# Substitutions in a helical minibinder against LptE

The binder covers a surface of LptE formed by a long helix, the edge of a neighboring strand and a few loops. The helix is acidic toward one end, while toward the other it presents arginines and a phenylalanine. LptE is a lipoprotein of Gammaproteobacteria that helps assemble lipopolysaccharide in the outer membrane.

Target sequence: MSLSFQRLARLSFALALCGLLSACGFQLRGNSSATALPESWRSLYLDTGNPNSEFSREVMARFSANGITWVEEREEAAFILQLGPENFSQRNLSLNREARAAEFELTMQTRFAVLQPDNTAVIEPSGASVVKQMENDPRNVVGKAEEIRILKGEMRTELAQQILRRIGFFAANAAAQQAG

Starting binder, 72 residues in two helices: SLEEAYNQAEQQFQQRAQRRQRQRRRLYRQQRRQYGPSGQLERYFKRLYRQDFEQNEREFEQDLREALQRAQ

A model of the two together, with the target as the first chain:
């Protein structure tokens, strides 16, 4: 009798642990993220003055990696992404004893909007920005330029991802309101 | 509001991502000084950046979920 109770308690505890592990296992199937767009939003047209820029190409690549199809004609798209240029700036945060920059703040910004094909705005013009810091080594001028190039690449990816997250959040919210 | 919850999550995410990025740059410079520049070192830190990028995305989703709960 007492041994049967202990076995039942152990089995109940083990089942509870397996249940908890199964509940946490939802991450194993690749989960929807803030960047996932609903099916009705997956056909986009890119409206930009800079279609061949590194930033525009990164945006297109990032969105395609998340299931977006870029169409060649505005009228074929479910929505239109209006995308501004990247604007990169650098400013000093601190100076050393020789009045030379010791730290820089790097900022990359753009603006974007999302329209329907009839030009009705579904996301009004909005700003997006990424900020990074780097420390200056005045004895390594060549390394500084290479570090900035690397950081700009990272900033473009992150800026594109920020835009995708905002669009994904809006699209999911809009779909939920229509379904209710 | 939902927009306010999103902005709060985005701000928290950006602050953590910036701190992580600063720590990674500091570590890179330290190791570069100790062992010298190399392609192997650069590839290792590129892999760390990609891992950090994925972790930052997961943390954003968590921050957003928490912010939405508070907005209710």
């Amino acid at each position: 009798m007492s041994l049967s109770f202990q076995r039942l308690a152990r089995l109940s505890f083990a089942l509870a642990l397996c249940g908890l592990l199964s509940a946490c296992g939802f991450q194993l199937r690749g989960n929807s993220s803030a960047t996932a767009l609903p099916e009705s939003w997956r056909s986009l047209y890119l409206d930009t003055g800079n279609p061949n820029s590194e930033f525009s190409r990164e945006v297109m690549a990032r969105f395609s990696a998340n299931g977006i199809t870029w169409v060649e004609e505005r009228e074929e798209a479910a929505f239109i992404l209006q995308l501004g240029p990247e604007n990169f700036s650098q400013r000093n945060l601190s100076l050393n004893r020789e009045a030379r920059a010791a730290e820089f703040e790097l900022t990359m910004q753009t603006r974007f909007a999302v329209l329907q094909p009839d030009n009705t705005a579904v996301i009004e013009p909005s700003g997006a920005s990424v900020v990074k810091q780097m420390e200056n080594d005045p004895r390594n001028v060549v390394g500084k330029a290479e570090e900035i190039r690397i950081l700009k690449g990272e900033m473009r990816t992150e800026l594109a991802q920020q835009i995708l997250r905002r669009i994904g959040f809006f699209a999911a919210n809009a779909a939920a309101q229509q379904a209710g | 509001s939902l927009e306010e919850a999103y902005n709060q999550a985005e701000q928290q995410f950006q602050q953590r991502a910036q701190r992580r990025q600063r720590q990674r740059r500091r570590l890179y410079r330290q190791q570069r000084r100790q062992y010298g520049p190399s392609g192997q070192l650069e590839r290792y830190f590129k892999r760390l950046y990609r891992q950090d990028f994925e972790q930052n995305e997961r943390e954003f989703e968590q921050d957003l979920r928490e912010a939405l709960q508070r907005a209710q």

Nothing here is measured: the structures and all effects on binding are computed predictions. Each design is built on the best one so far, called the template, and ranked against it. Substitutions always refer to the binder.

## 1. Y49->F

Y49, on the binder's second helix, rests against target E154 and E158 and hydrogen bonds to E158. Phenylalanine keeps the ring and removes the hydroxyl.

The design ranks far lower and is set aside. It has no reliably predicted placement on the target, so the contacts of F49 cannot be read. The hydroxyl is probably important, since it gives a nearby carboxylate a hydrogen-bond donor that a bare ring cannot supply.

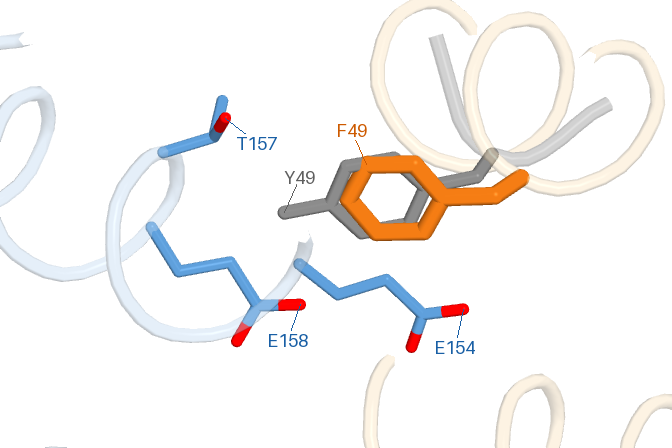
Y49->F beside target E154, T157 and E158, with the old side chain in gray, the new one in orange and target residues in blue. Here and below, any dashes link polar atoms that lie close in one sampled model; the text counts only contacts that most of the models share.

## 2. Y6->H

Near the start of the binder's first helix, Y6 lies against target R166 and F169 and hydrogen bonds to the backbone of R166. Histidine offers a smaller, more polar ring.

This design falls far below the template and is dropped. Its position on the target is too uncertain to assign contacts. Histidine may cover the target's phenylalanine and the nonpolar stem of its arginine poorly, though this design alone cannot separate lost packing from a lost hydrogen bond.

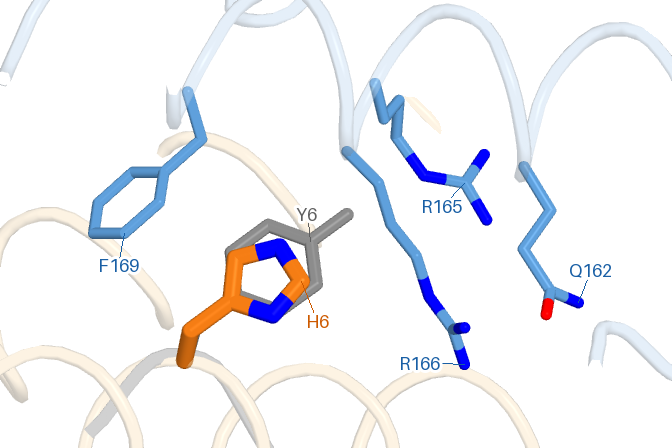
Y6->H, with the variant laid onto the earlier design's pose, near target Q162, R165, R166 and F169.

## 3. F53->L

F53, one turn beyond Y49 on the binder's second helix, contacts target R62, T157, E158 and Q161. Leucine is hydrophobic too, but smaller.

The design ranks higher and becomes the template. L53 only grazes target T157 and E158. Elsewhere, binder Q18 takes over from Q21 in bonding to the backbone of target Q133, binder Q21 gains contact with target L151, and binder E57 loses target Q161. A bulky ring may fit awkwardly in this polar patch, and removing it may let the helices settle differently.

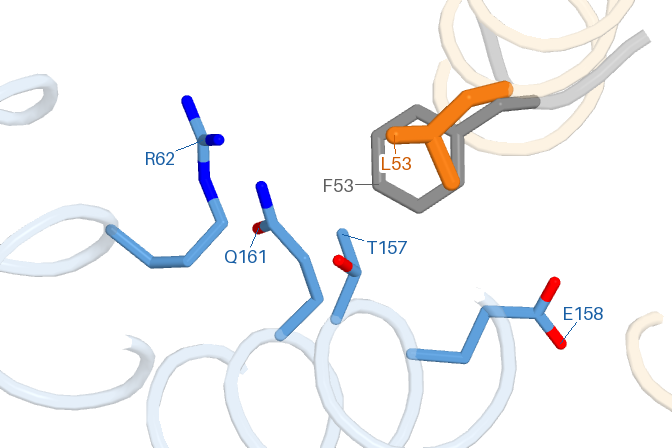
F53->L with target R62, T157, E158 and Q161.

## 4. E42->Q

On the binder's second helix, E42 forms a salt bridge with target R149 but also sits near the like charge of target E146. Glutamine has a similar shape and no charge.

The ranking is essentially unchanged, so the template keeps E42. Q42 makes only faint contact with target E146, and binder Q18 and R22 lose hydrogen bonds to target Q133. Removing an attraction and a repulsion together may roughly cancel out.

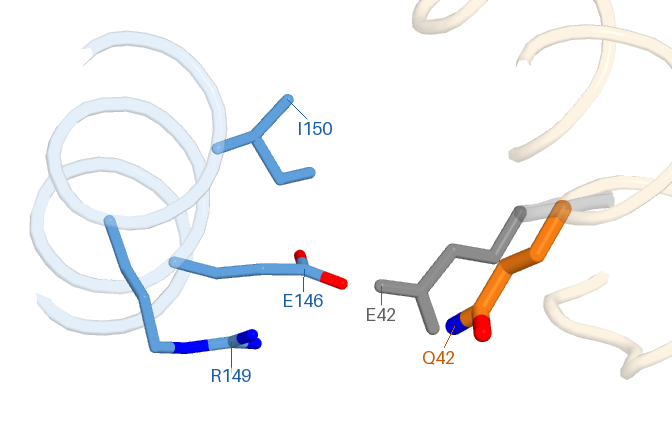
E42->Q near target E146, R149 and I150.

## 5. E10->R

E10, on the binder's first helix, touches target Q162 and forms a salt bridge with target R165. Arginine reverses the charge.

The result ranks far lower, and E10 stays. R10 finds no stable partner on the target, and binder Y6 loses its hydrogen bond to the backbone of target R166. The likely cause is electrostatic: a positive side chain now faces the arginine-rich part of the target helix, where the glutamate supplied a countercharge.

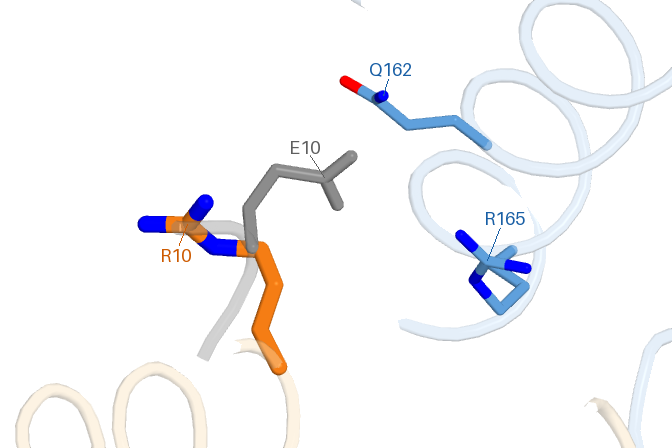
E10->R beside target Q162 and R165.

## 6. L53->Q

Binder L53 lightly brushes target T157 and E158. Glutamine puts a polar side chain of comparable size in its place.

The two designs rank about level, and leucine is retained. Q53 lies against target E158 and hydrogen bonds to target Q161, while binder R22 loses its bond to target Q133. Because leucine and glutamine do similarly well, the earlier gain probably owes more to removing the ring than to any particular new contact.

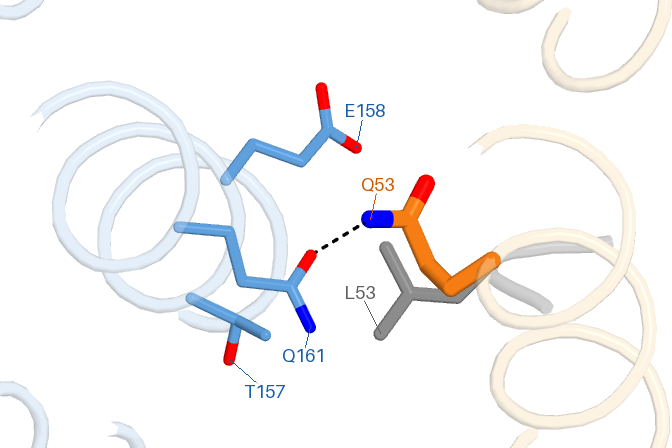
L53->Q with target T157, E158 and Q161.

## 7. R25->F

Midway along the binder's first helix, R25 makes only slight contact with target E147 and L151 in this template. Phenylalanine exchanges its charge for a nonpolar ring.

The design ranks neither higher nor lower and is not carried forward. F25 nestles against target M134, E147 and L151, and binder R32 gains a salt bridge to target E147. Meanwhile, binder R24 and Y49 lose polar contacts with target E154. The added packing may be offset by those losses.

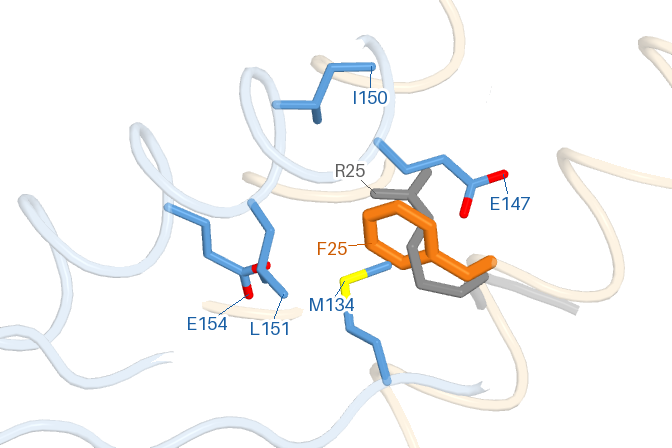
R25->F among target M134, E147, I150, L151 and E154.

## 8. R33->H

R33, farther along the binder's first helix, just reaches target D137 and R139. Histidine is shorter and mostly uncharged.

The ranking holds steady, as does the template. H33 has no persistent contact with the target. Elsewhere, binder L53 and E57 gain contact with target Q161, and binder R26 loses a salt bridge to target E135. Position 33 seems too peripheral to contribute much.

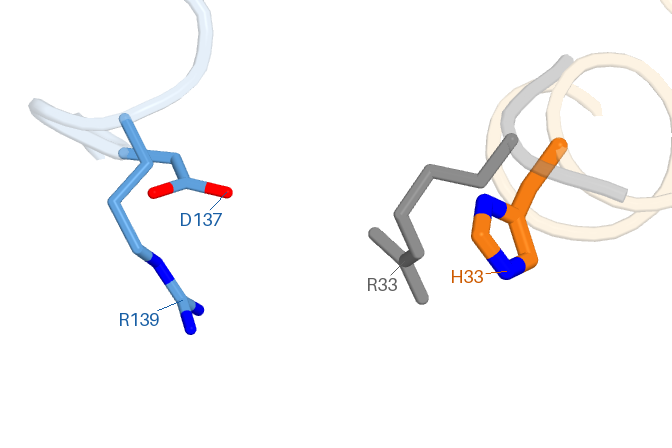
R33->H near target D137 and R139.

## 9. E61->A

E61, on the binder's second helix, leans against the target loop at S32 and A34. Alanine trims the side chain to a methyl group.

This design ranks about the same, and E61 remains. A61 keeps only a glancing contact with target A34, with no other notable changes. The glutamate's contact with this loop appears to add little to predicted binding.

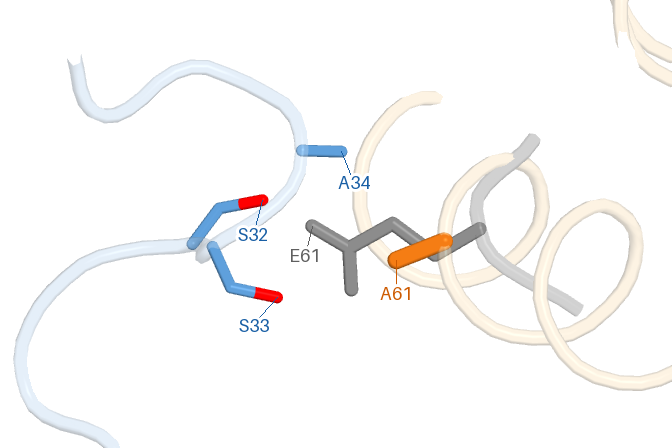
E61->A beside target S32, S33 and A34.

## 10. F13->Y

F13, on the binder's first helix, lies against target R165. Tyrosine adds a hydroxyl to the ring.

The design ranks higher and takes over as the template, now carrying both L53 and Y13. Y13 keeps the packing and adds a hydrogen bond to target R165, while binder E57 regains contact with target Q161. The hydroxyl may suit these charged surroundings better than a bare ring edge, although the gain need not come from the hydrogen bond itself.

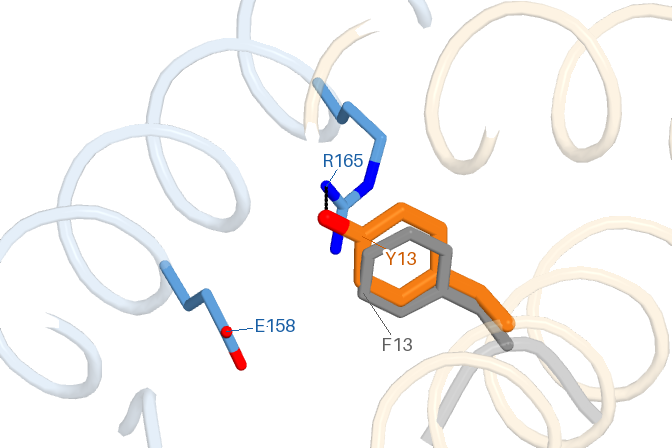
F13->Y with target E158 and R165.

## 11. Y6->F

In the current template, binder Y6 contacts target R165, R166 and F169 and bonds to the backbone of R166. Phenylalanine removes only the hydroxyl.

There is no real change in rank, and Y6 is kept. F6 preserves the packing without the backbone bond, and binder Y13 loses its hydrogen bond to target R165. Together with the histidine result on the starting template, this suggests that position 6 depends on a large, mostly nonpolar ring and can do without the hydroxyl.

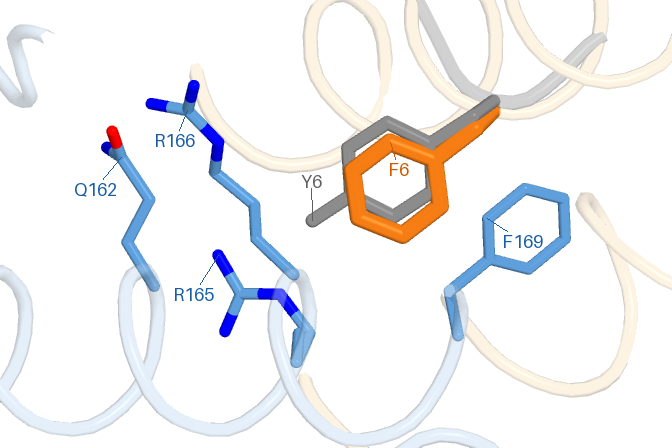
Y6->F against target Q162, R165, R166 and F169.

## 12. R25->F

This substitution returns on the newer template, where binder R25 is more engaged. It contacts target M134, forms a salt bridge with target E147 and hydrogen bonds to the backbone of target Q133.

Again the design ranks level with the template, which is unchanged. F25 settles against target M134, E147 and L151, and binder R32 again picks up a salt bridge to target E147. Binder R24 and Y49 lose polar contacts with target E154, as before. This mixed patch appears to accept either a charged side chain or a ring.

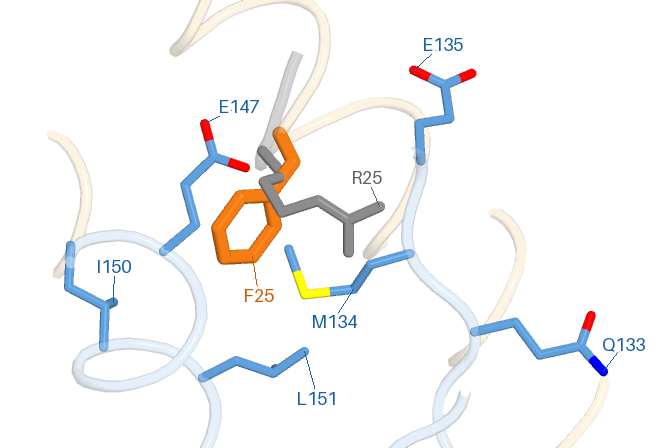
R25->F amid target Q133, M134, E135, E147, I150 and L151.

## 13. R25->N

Asparagine, short and neutral, now replaces binder R25 with its contacts to target Q133, M134 and E147.

The ranking again shows no clear difference, and arginine stays. N25 scarcely reaches target E147, and binder Y13 and E61 lose hydrogen bonds to target R165 and A34, respectively. With neither the salt bridge nor the ring's packing needed to hold the rank, the simplest reading is that position 25 contributes little.

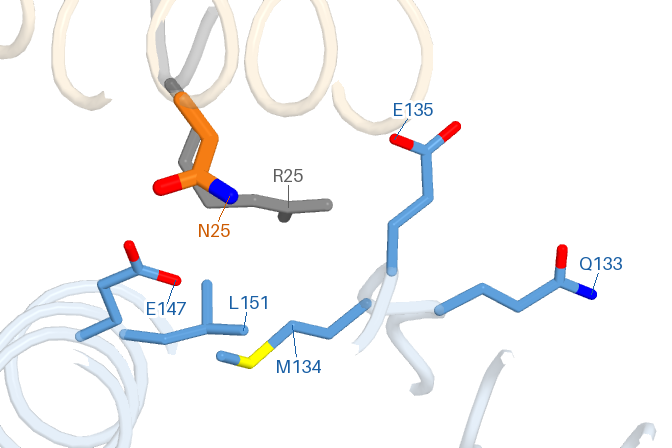
R25->N near target Q133, M134, E135, E147 and L151.

## 14. L2->M

L2, at the tip of the binder's first helix, touches target F169. Methionine is a longer, more flexible hydrophobic residue.

The design ranks alongside the template and does not replace it. M2 keeps the contact with target F169 and extends to target N173, while binder Y13 loses its bond to target R165. Either side chain seems adequate to cover this edge of the target's ring.

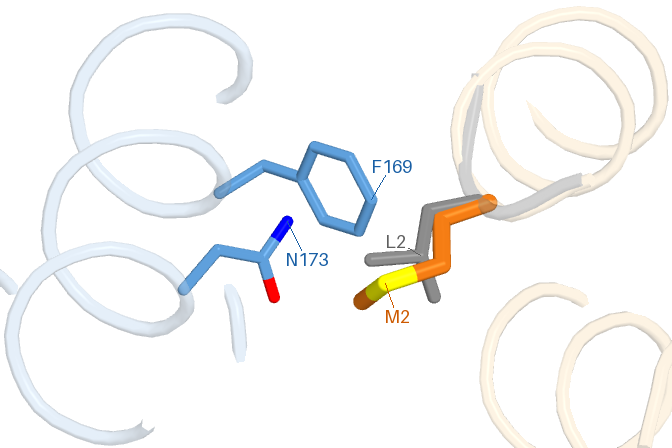
L2->M with target F169 and N173.

## 15. L64->M

L64 contacts the same target F169 from the binder's second helix. It too is exchanged for methionine.

No clear shift in rank follows, so L64 remains. M64 still rests on target F169, and far from the substitution binder R29 gains contact with target N140. As at position 2, nonpolar cover probably matters more than exact shape.

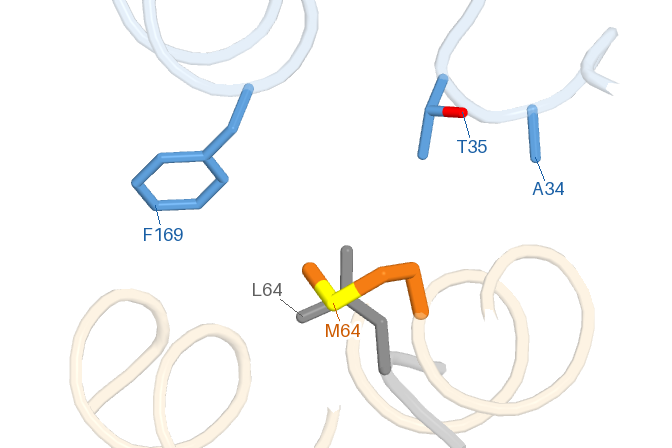
L64->M near target A34, T35 and F169.

## 16. Y49->D

Binder Y49 now lies along target E154, T157 and E158, hydrogen bonding to E158 and to the backbone of E154. Aspartate replaces the ring with a short acidic group.

The design ranks far lower and is discarded. D49 loses these interactions and puts a negative charge near target E154. Binder R24 also loses its salt bridge to that glutamate, and binder Q21 shifts from target L151 to K132 and Q133. Repulsion probably adds to the damage, but both replacements tried at position 49 remove a hydrogen-bond donor suited to this acidic patch.

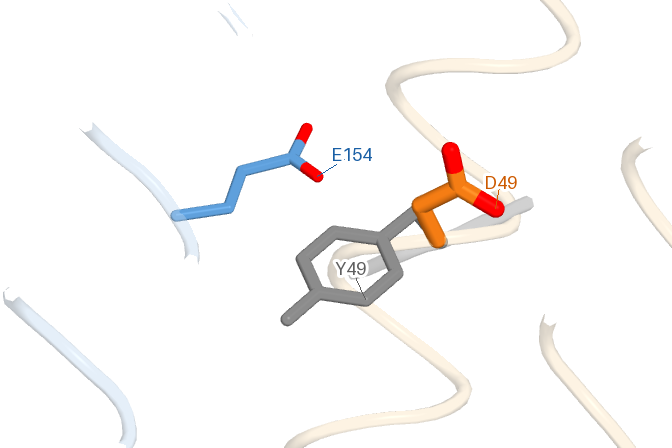
Y49->D beside target E154, with the old binder laid onto the new pose.

## 17. Y13->L

Binder Y13 both rests against target R165 and hydrogen bonds to it. Leucine has neither the ring nor the hydroxyl.

The design ranks about even with the template, and Y13 is kept. L13 still lies against target R165. Binder Y49 loses contact with target T157, and binder E61 loses its bond to the backbone of target A34. The hydrogen bond from position 13 thus appears dispensable, and the contacts do not explain why leucine matches tyrosine while phenylalanine trails it.

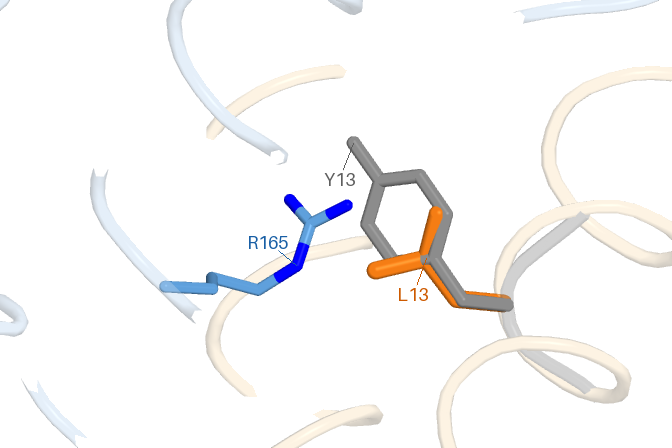
Y13->L beside target R165, with the old binder laid onto the new pose.

## The resulting binder

The best design is design 10, which carries F53->L + F13->Y. It ranks far higher than the starting binder, and its interface is predicted with confidence.

Final sequence: SLEEAYNQAEQQYQQRAQRRQRQRRRLYRQQRRQYGPSGQLERYFKRLYRQDLEQNEREFEQDLREALQRAQ

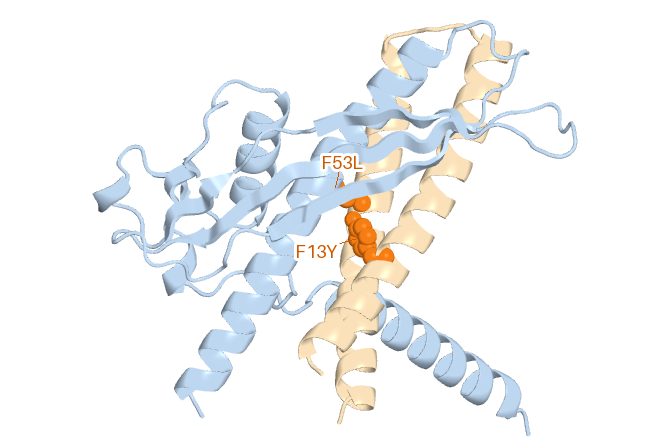
The whole final complex, with the target in pale blue, the binder in pale orange and the side chains that differ from the start as orange spheres.

## What the predictions favor on LptE

The predictions favor anchoring to two stretches of the target's long helix. At target E154 and E158, they favor tyrosine at binder position 49, probably because it both packs and donates hydrogen bonds. At target R165, R166 and F169, they favor glutamate at binder position 10 and tyrosine or phenylalanine at position 6. Binder E57 also pairs with target R165, though it is never varied. Leucine and methionine serve equally around target F169 at binder positions 2 and 64.

Between the anchors, the favored binder residues are tyrosine or leucine at position 13 and a medium-sized side chain, leucine or glutamine, at position 53. Binder positions 25, 33, 42 and 61 tolerate the substitutions tried, and extra contacts alone do not reliably raise the rank.

The binder changes to avoid for predicted binding are phenylalanine or aspartate at position 49, histidine at position 6, and a positive charge at position 10 facing target R165. Phenylalanine is also less favored at positions 13 and 53.